The target was a STAS domain-containing protein from Micromonospora.

Target sequence: MAQVSGAHFVITLLISPRRPSALIRLAGEIDMEADPALSGVVERLSIIAPTEVVVDLADVTFASSALPSFLARAHIALAADSALVVCRPGGSILRLLRITNMEELVTLRPDLPVAEDWTPSSAASLIAPSSAPTAPGSTSPC

Starting minibinder sequence: MLIMKPPVTIKTKKGNTRTVFFGSLYDKDGKLYYIILEIKENGKPYIKVAPYPSDDEEKDKENERTITKEELEALIEAAQ

A model of the two together, with the target as the first chain:
Amino acid sequence: MAQVSGAHFVITLLISPRRPSALIRLAGEIDMEADPALSGVVERLSIIAPTEVVVDLADVTFASSALPSFLARAHIALAADSALVVCRPGGSILRLLRITNMEELVTLRPDLPVAEDWTPSSAASLIAPSSAPTAPGSTSPC
Amino acid sequence: MLIMKPPVTIKTKKGNTRTVFFGSLYDKDGKLYYIILEIKENGKPYIKVAPYPSDDEEKDKENERTITKEELEALIEAAQ
Repeated sequence: MAQVSGAHFVITLLISPRRPSALIRLAGEIDMEADPALSGVVERLSIIAPTEVVVDLADVTFASSALPSFLARAHIALAADSALVVCRPGGSILRLLRITNMEELVTLRPDLPVAEDWTPSSAASLIAPSSAPTAPGSTSPC
Repeated sequence: MLIMKPPVTIKTKKGNTRTVFFGSLYDKDGKLYYIILEIKENGKPYIKVAPYPSDDEEKDKENERTITKEELEALIEAAQ
């Protein structure tokens, strides 16, 4: 599935057919309700293993700590020489990213890169979205 | 109400590692404050509180501050 949505958010994952790159579009309110979907995207990044990831925030209207947490986890999931580029944050979102020191982990840009032929992720993922119940003793690698 | 995300282990540009917790603190009026809790290698916590960004960047920066563990506990209690 290239898109996951909830009542107040939409998350879209697209891949480039020509380069090992991915585009993640976030829209709406990015808070705890979005956490399962954001975790699914991180898992997909580990599988796709792109060398460039673009996160487009142009349509994000509100963000809680879920956003910087997602960006940090995406950074960790990618190879050390991969590029994680965050594009088009609104003023409030840009300041959130600066308050959380995200510039240490990502590159901030005001514009999207030159248009690409982005397509929905061709690998239908049965892994995301996972709504597995929170069980005691789950083995989180942290 | 405080919502803390699971910790993330981050490698800094200098190669050091640190554990970071990103949090959201909502006060009684529903206003959001960001909490950044960082555990240094010596185990000592560093805690920053910042208001949800507004149109007034200079006012936001004035309200951004480093706090103690005790101050964080007091903020959580006051927000209930």

All structures and outcomes described here were computed from a structural model and remain plausible predictions, untested by measurement.

## Mutant 1: P7F and S24V

With P7F and S24V, predicted binding was greatly reduced relative to the starting design. Binder Pro7, in a loop, had made no stable target contact, whereas Ser24, on strand 3, had hydrogen-bonded to the backbone and side chain of target Ser65. Valine's side chain cannot form such bonds, which may have contributed, but the mutant could not be placed reliably on the target and neither mutation was isolated.

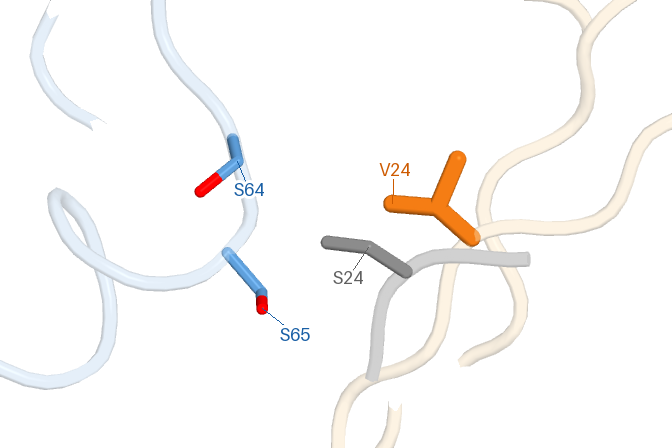
S24V beside target Ser64 and Ser65, with the old side chain gray, the new one orange and target residues blue. Each close-up shows one of several predicted models, with close polar atoms joined by dashes; some don't hold up in repeat predictions, and the text doesn't count them.

## Mutant 2: V8I and K48N

Combining V8I with K48N lowered predicted affinity. On binder strand 2, Ile8 lay against target Ala72 and Ile76, as valine had. On strand 5, the shorter Asn48 lost the lysine's packing and hydrogen bond with target Ile99. That loss may have outweighed new contacts from binder residues 11 to 13, although the mutations' effects could not be separated.

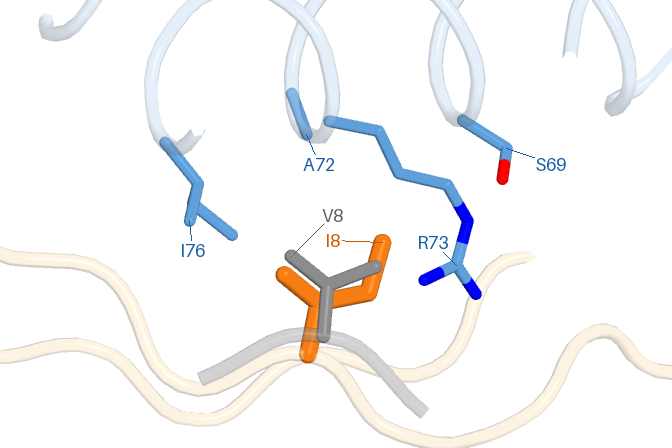
V8I with target Ser69, Ala72, Arg73 and Ile76.

## Mutant 3: K5L

The K5L mutant was expected to be a weaker binder than the incumbent, still the starting design. Lys5, in a binder loop, had formed a salt bridge with target Asp35 while resting against Ser65, Ala66 and Ser69. Leucine reached target Met32 but gave up Ala66 and the salt bridge, suggesting that charge mattered more here than added hydrophobic contact.

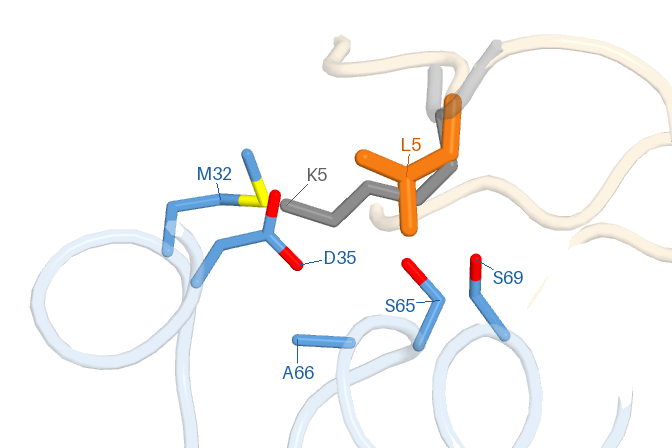
K5L with target Met32, Asp35, Ser65, Ala66 and Ser69.

## Mutant 4: Y34V and P51M

Y34V together with P51M weakened the modelled interaction. Tyr34, on binder strand 4, had hydrogen-bonded to the backbone of target Ala63 and contacted Ser64 and Leu96; valine kept only Leu96. Pro51, on strand 5, had merely grazed target Ile99, and methionine found no lasting partner. Losing the tyrosine's reach was the likelier cause, even though binder Tyr52 took over the bond to Ala63.

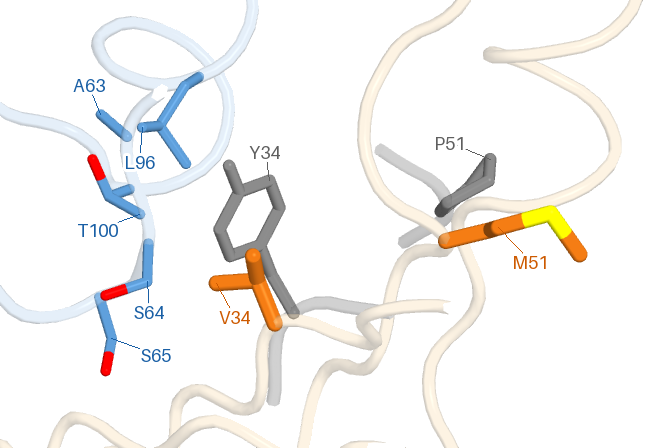
Y34V and P51M, with target Ala63, Ser64, Ser65, Leu96 and Thr100.

## Mutant 5: Y52L

Predicted affinity was lower with Y52L. In the binder loop after strand 5, Tyr52 had touched both Phe62 and Ser92 of the target, while leucine touched only Phe62. The larger aromatic ring probably covered this surface better, and a new contact between binder Tyr34 and target Ile99 did not compensate.

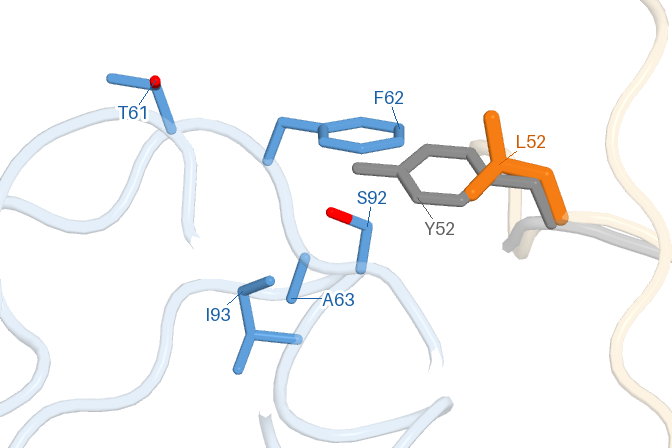
Y52L with target Thr61, Phe62, Ala63, Ser92 and Ile93.

## Mutant 6: S24E

S24E left predicted binding essentially unchanged, and the incumbent stayed. Glutamate reproduced the serine's hydrogen bonds to target Ser65 without adding a partner, so a longer, charged acceptor appeared to be tolerated. Elsewhere, binder Asp60 lost its salt bridge to target Arg95.

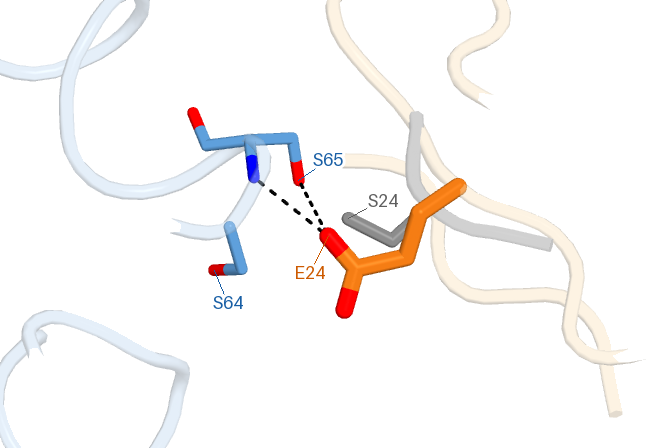
S24E with target Ser64 and Ser65.

## Mutant 7: Y52I

The modelled interaction became weaker with Y52I. Like leucine, isoleucine at this binder position retained target Phe62 and lost Ser92. The two similar results suggested that hydrophobicity alone could not replace the tyrosine's size and flat ring.

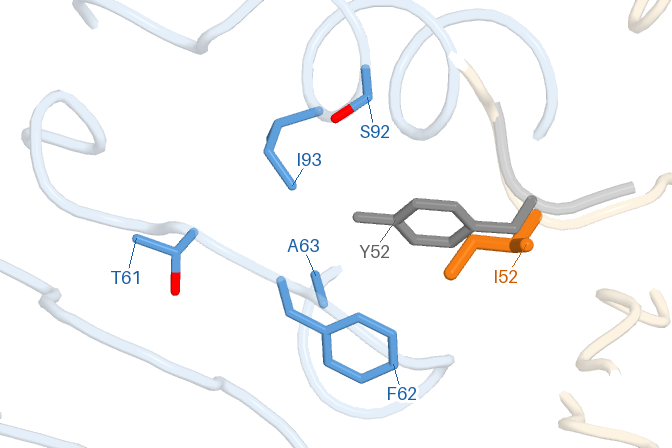
Y52I with target Thr61, Phe62, Ala63, Ser92 and Ile93.

## Mutant 8: K5P

K5P reduced predicted binding. Proline contacted target Met32 and Ser69 but lost Ser65, Ala66 and the salt bridge to Asp35. New backbone hydrogen bonds from binder Phe22 and Ser24 to target Ser65 did not make up the difference, again pointing to a role for the positive charge.

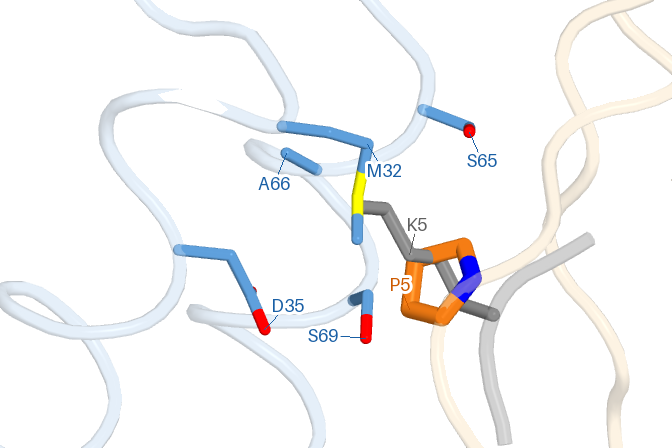
K5P with target Met32, Asp35, Ser65, Ala66 and Ser69.

## Mutant 9: S24D

The S24D mutant was expected to be a stronger binder and became the incumbent. Aspartate kept the hydrogen bonds to target Ser65, added one to Ser64 and nestled against both. Its carboxylate, on a shorter arm than glutamate's, seemed well placed to accept bonds from these adjacent serines.

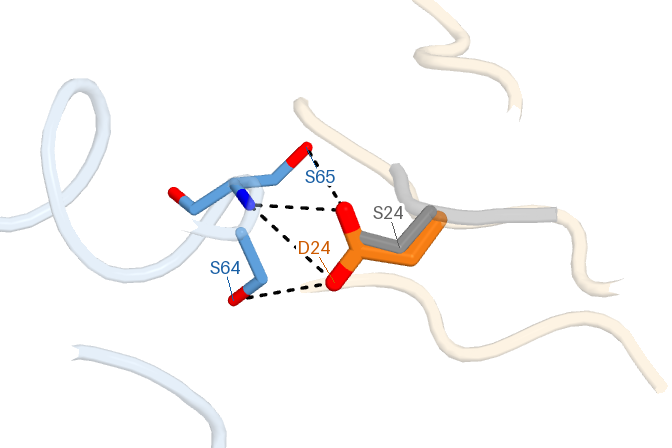
S24D with target Ser64 and Ser65.

## Mutant 10: D24T

Predicted affinity fell sharply with D24T. Threonine still hydrogen-bonded to target Ser65 but lost Ser64 and the close packing, and binder Lys48 no longer lay against target Ile99. Serine had made similar bonds, so the contacts did not fully explain so large a drop. The beta branch, shared with valine, may have fitted poorly here.

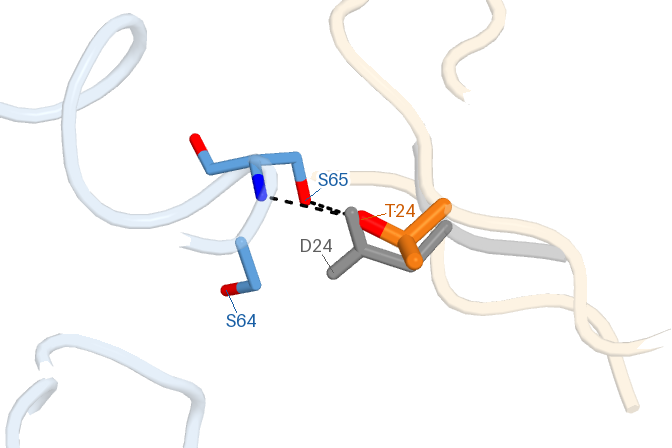
D24T with target Ser64 and Ser65.

## Mutant 11: V8W and G23S

V8W paired with G23S gave a weaker modelled interaction. Binder Trp8 kept the incumbent valine's contacts with target Arg73 and Ile76 and added Ser69, while position 23, on strand 3, only brushed target Ser65 before and after. Binder Lys5 lost its contacts with target Ala66 and Ser69, perhaps displaced by the bulky indole, though neither mutation was tested alone.

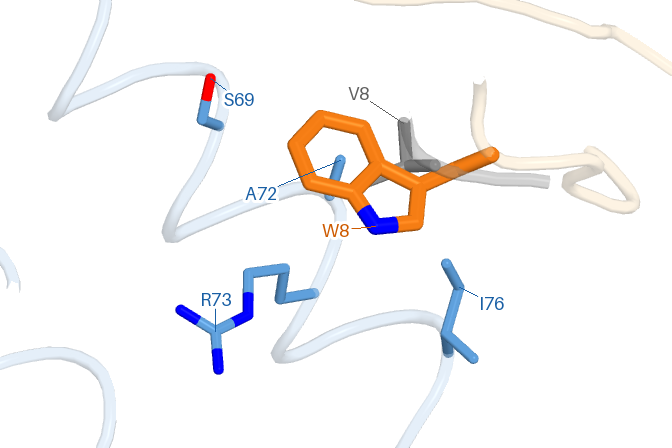
V8W with target Ser69, Ala72, Arg73 and Ile76.

## Mutant 12: I10V and L32Q

I10V and L32Q together improved predicted binding, and both were carried forward in the new incumbent. On binder strand 2, Ile10 had contacted only target Leu105, whereas valine also met His75 and Ile76. On strand 4, Gln32 gave up the leucine's contact with target Phe62. Binder Thr12, Phe22 and Tyr34 gained contacts, while Asp24 lost target Ser64. The smaller valine may have let its strand settle closer, but neither mutation could be credited individually.

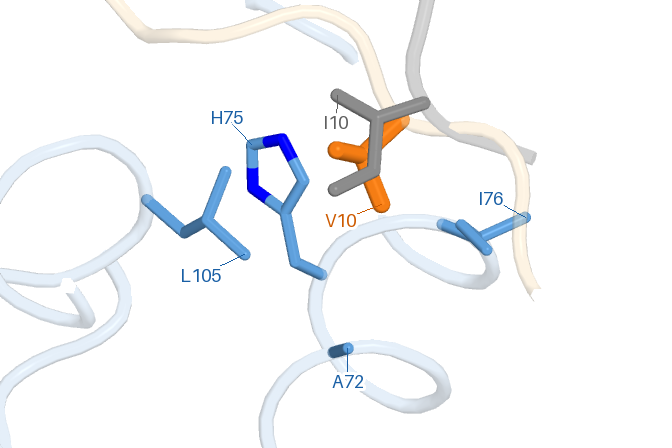
I10V with target Ala72, His75, Ile76 and Leu105.

## Mutant 13: I36V

I36V made no appreciable difference to predicted affinity and was not retained. On binder strand 4, either side chain rested against target Thr100, so the extra methyl group appeared dispensable. Contact with target Ile99 passed from binder Tyr34 to Ala50.

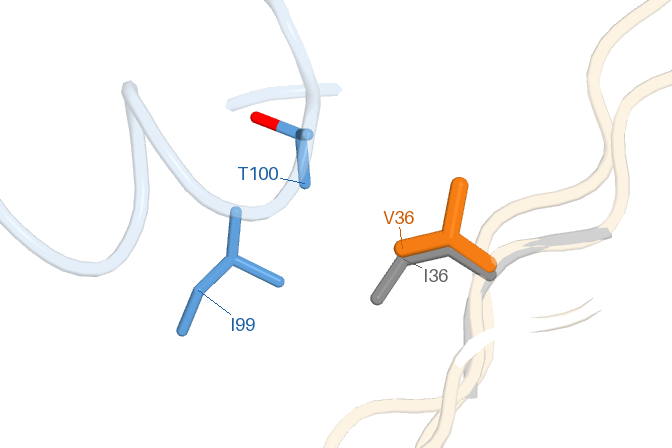
I36V with target Ile99 and Thr100.

## Mutant 14: D29E and I36V

With D29E and I36V, predicted binding stayed about level, and the incumbent stood. Binder position 29, in a loop, had no persistent target contact with either acid, and Val36 again met target Thr100. Binder Glu38 came near the like-charged target Glu104 without evident cost.

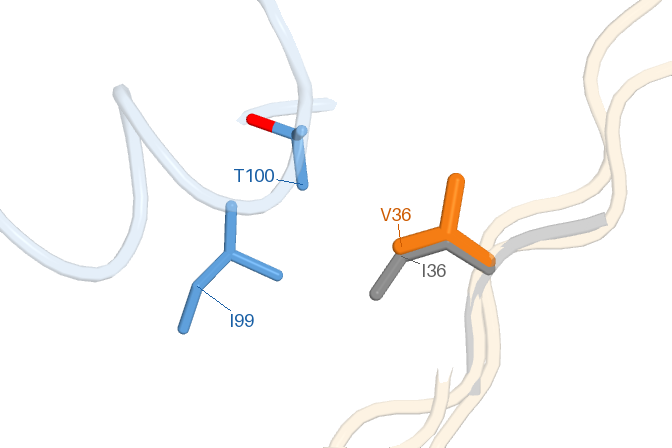
I36V with target Ile99 and Thr100.

## Mutant 15: R18K

The modelled interaction was about as strong with R18K, which was not adopted. On binder strand 3, lysine preserved the arginine's salt bridge to target Glu104, suggesting that either positive side chain could serve.

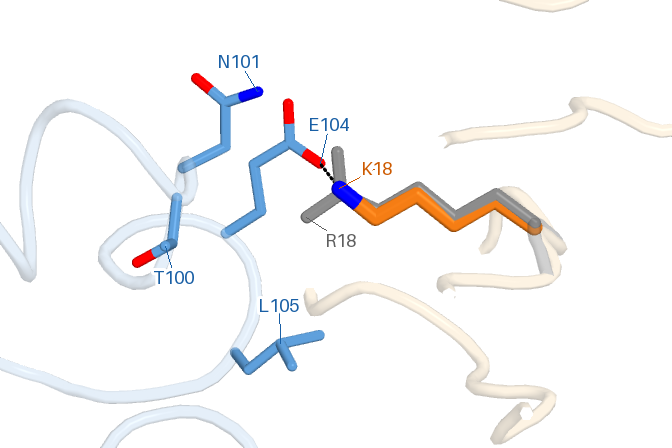
R18K with target Thr100, Asn101, Glu104 and Leu105.

## Mutant 16: K5R and Y52K

Introducing K5R and Y52K reduced predicted binding. Binder Arg5 kept the salt bridge to target Asp35 and traded contact with Ser69 for packing and a hydrogen bond at Ser65. Binder Lys52 still touched target Phe62, but with a flexible, charged chain in place of a ring. Elsewhere, binder Thr12 lost target Leu105 and binder Phe22 lost target Ala72.

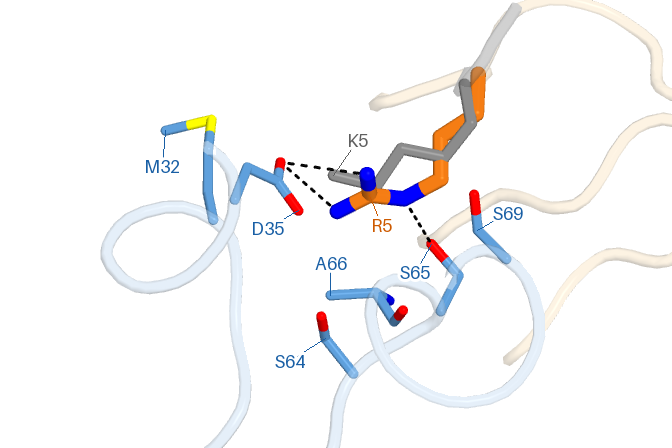
K5R with target Met32, Asp35, Ser64, Ser65, Ala66 and Ser69.

## Mutant 17: K5R

K5R alone left predicted affinity about the same, so the incumbent kept its lysine. Arginine again paired with target Asp35 and hydrogen-bonded to Ser65, supporting a preference for positive charge. By comparison, Y52K was the probable source of the previous mutant's decline.

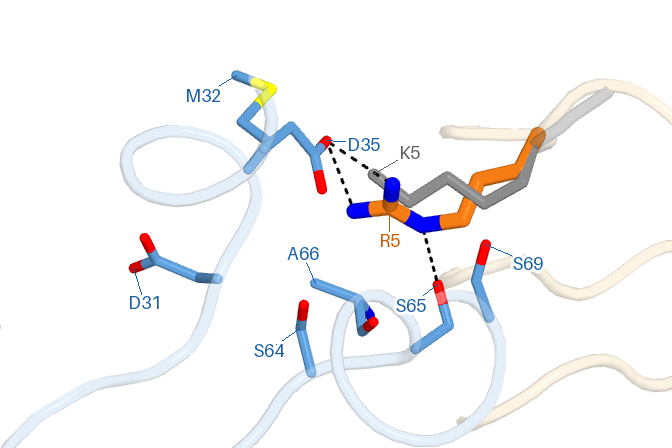
K5R with target Asp31, Met32, Asp35, Ser64, Ser65, Ala66 and Ser69.

## Mutant 18: F22E and D60G

The mutant carrying F22E and D60G was expected to be a much weaker binder. Phe22, on binder strand 3, had spanned target Pro68, Ser69, Ala72, Thr100 and Met102; glutamate retained only Pro68 and a hydrogen bond to the Ser69 backbone. In the binder's first helix, Gly60 lost the aspartate's marginal contact with target Arg95, and the salt bridge from binder Glu64 to Arg95 also disappeared. Placing a charge on a largely nonpolar patch probably dominated, although glycine could also have loosened the helix.

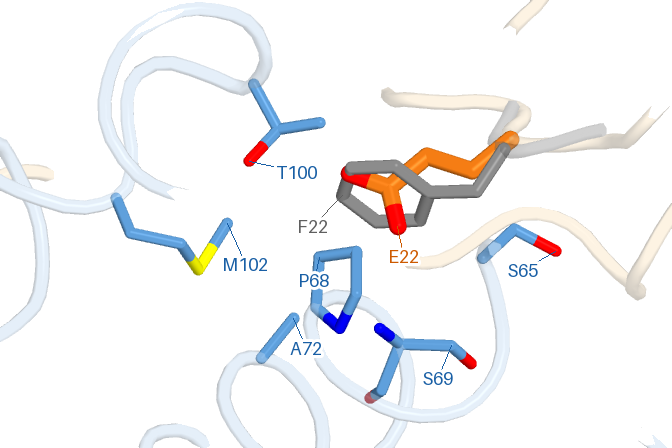
F22E with target Ser65, Pro68, Ser69, Ala72, Thr100 and Met102.

## Final design and target preferences

The best design was mutant 12, which carried I10V, S24D and L32Q. Its predicted binding was greatly improved over the starting design, and its interface was modelled with confidence.

Final sequence: MLIMKPPVTVKTKKGNTRTVFFGDLYDKDGKQYYIILEIKENGKPYIKVAPYPSDDEEKDKENERTITKEELEALIEAAQ

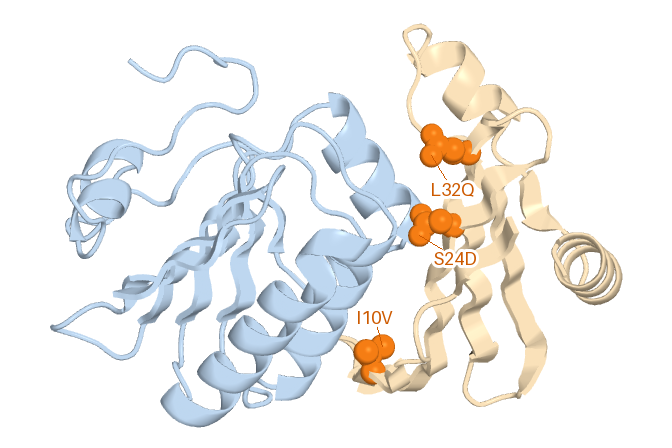
The final complex, with the target pale blue, the binder pale orange and side chains that differ from the start as orange spheres.

The predictions favored a binder that laid nonpolar strand residues across the target's helices. Binder Phe22 covered the patch around target Pro68, Ala72 and Met102, modest aliphatic residues at positions 8 and 10 met target Ile76 and Leu105, and isoleucine or valine at 36 met target Thr100. Tyrosine was favored at binder position 34, beside target Ala63 and Leu96, and at 52, against target Phe62.

Among polar contacts, the predictions favored aspartate at binder position 24 for target Ser65, and lysine or arginine at 5 and 18 for target Asp35 and Glu104, respectively. They disfavored an uncharged residue at 5, a beta-branched residue at 24 and loss of the ring at 52. On the less certain evidence of paired mutations, they also argued against tryptophan at 8, glutamate at 22 and shorter side chains at 34 and 48.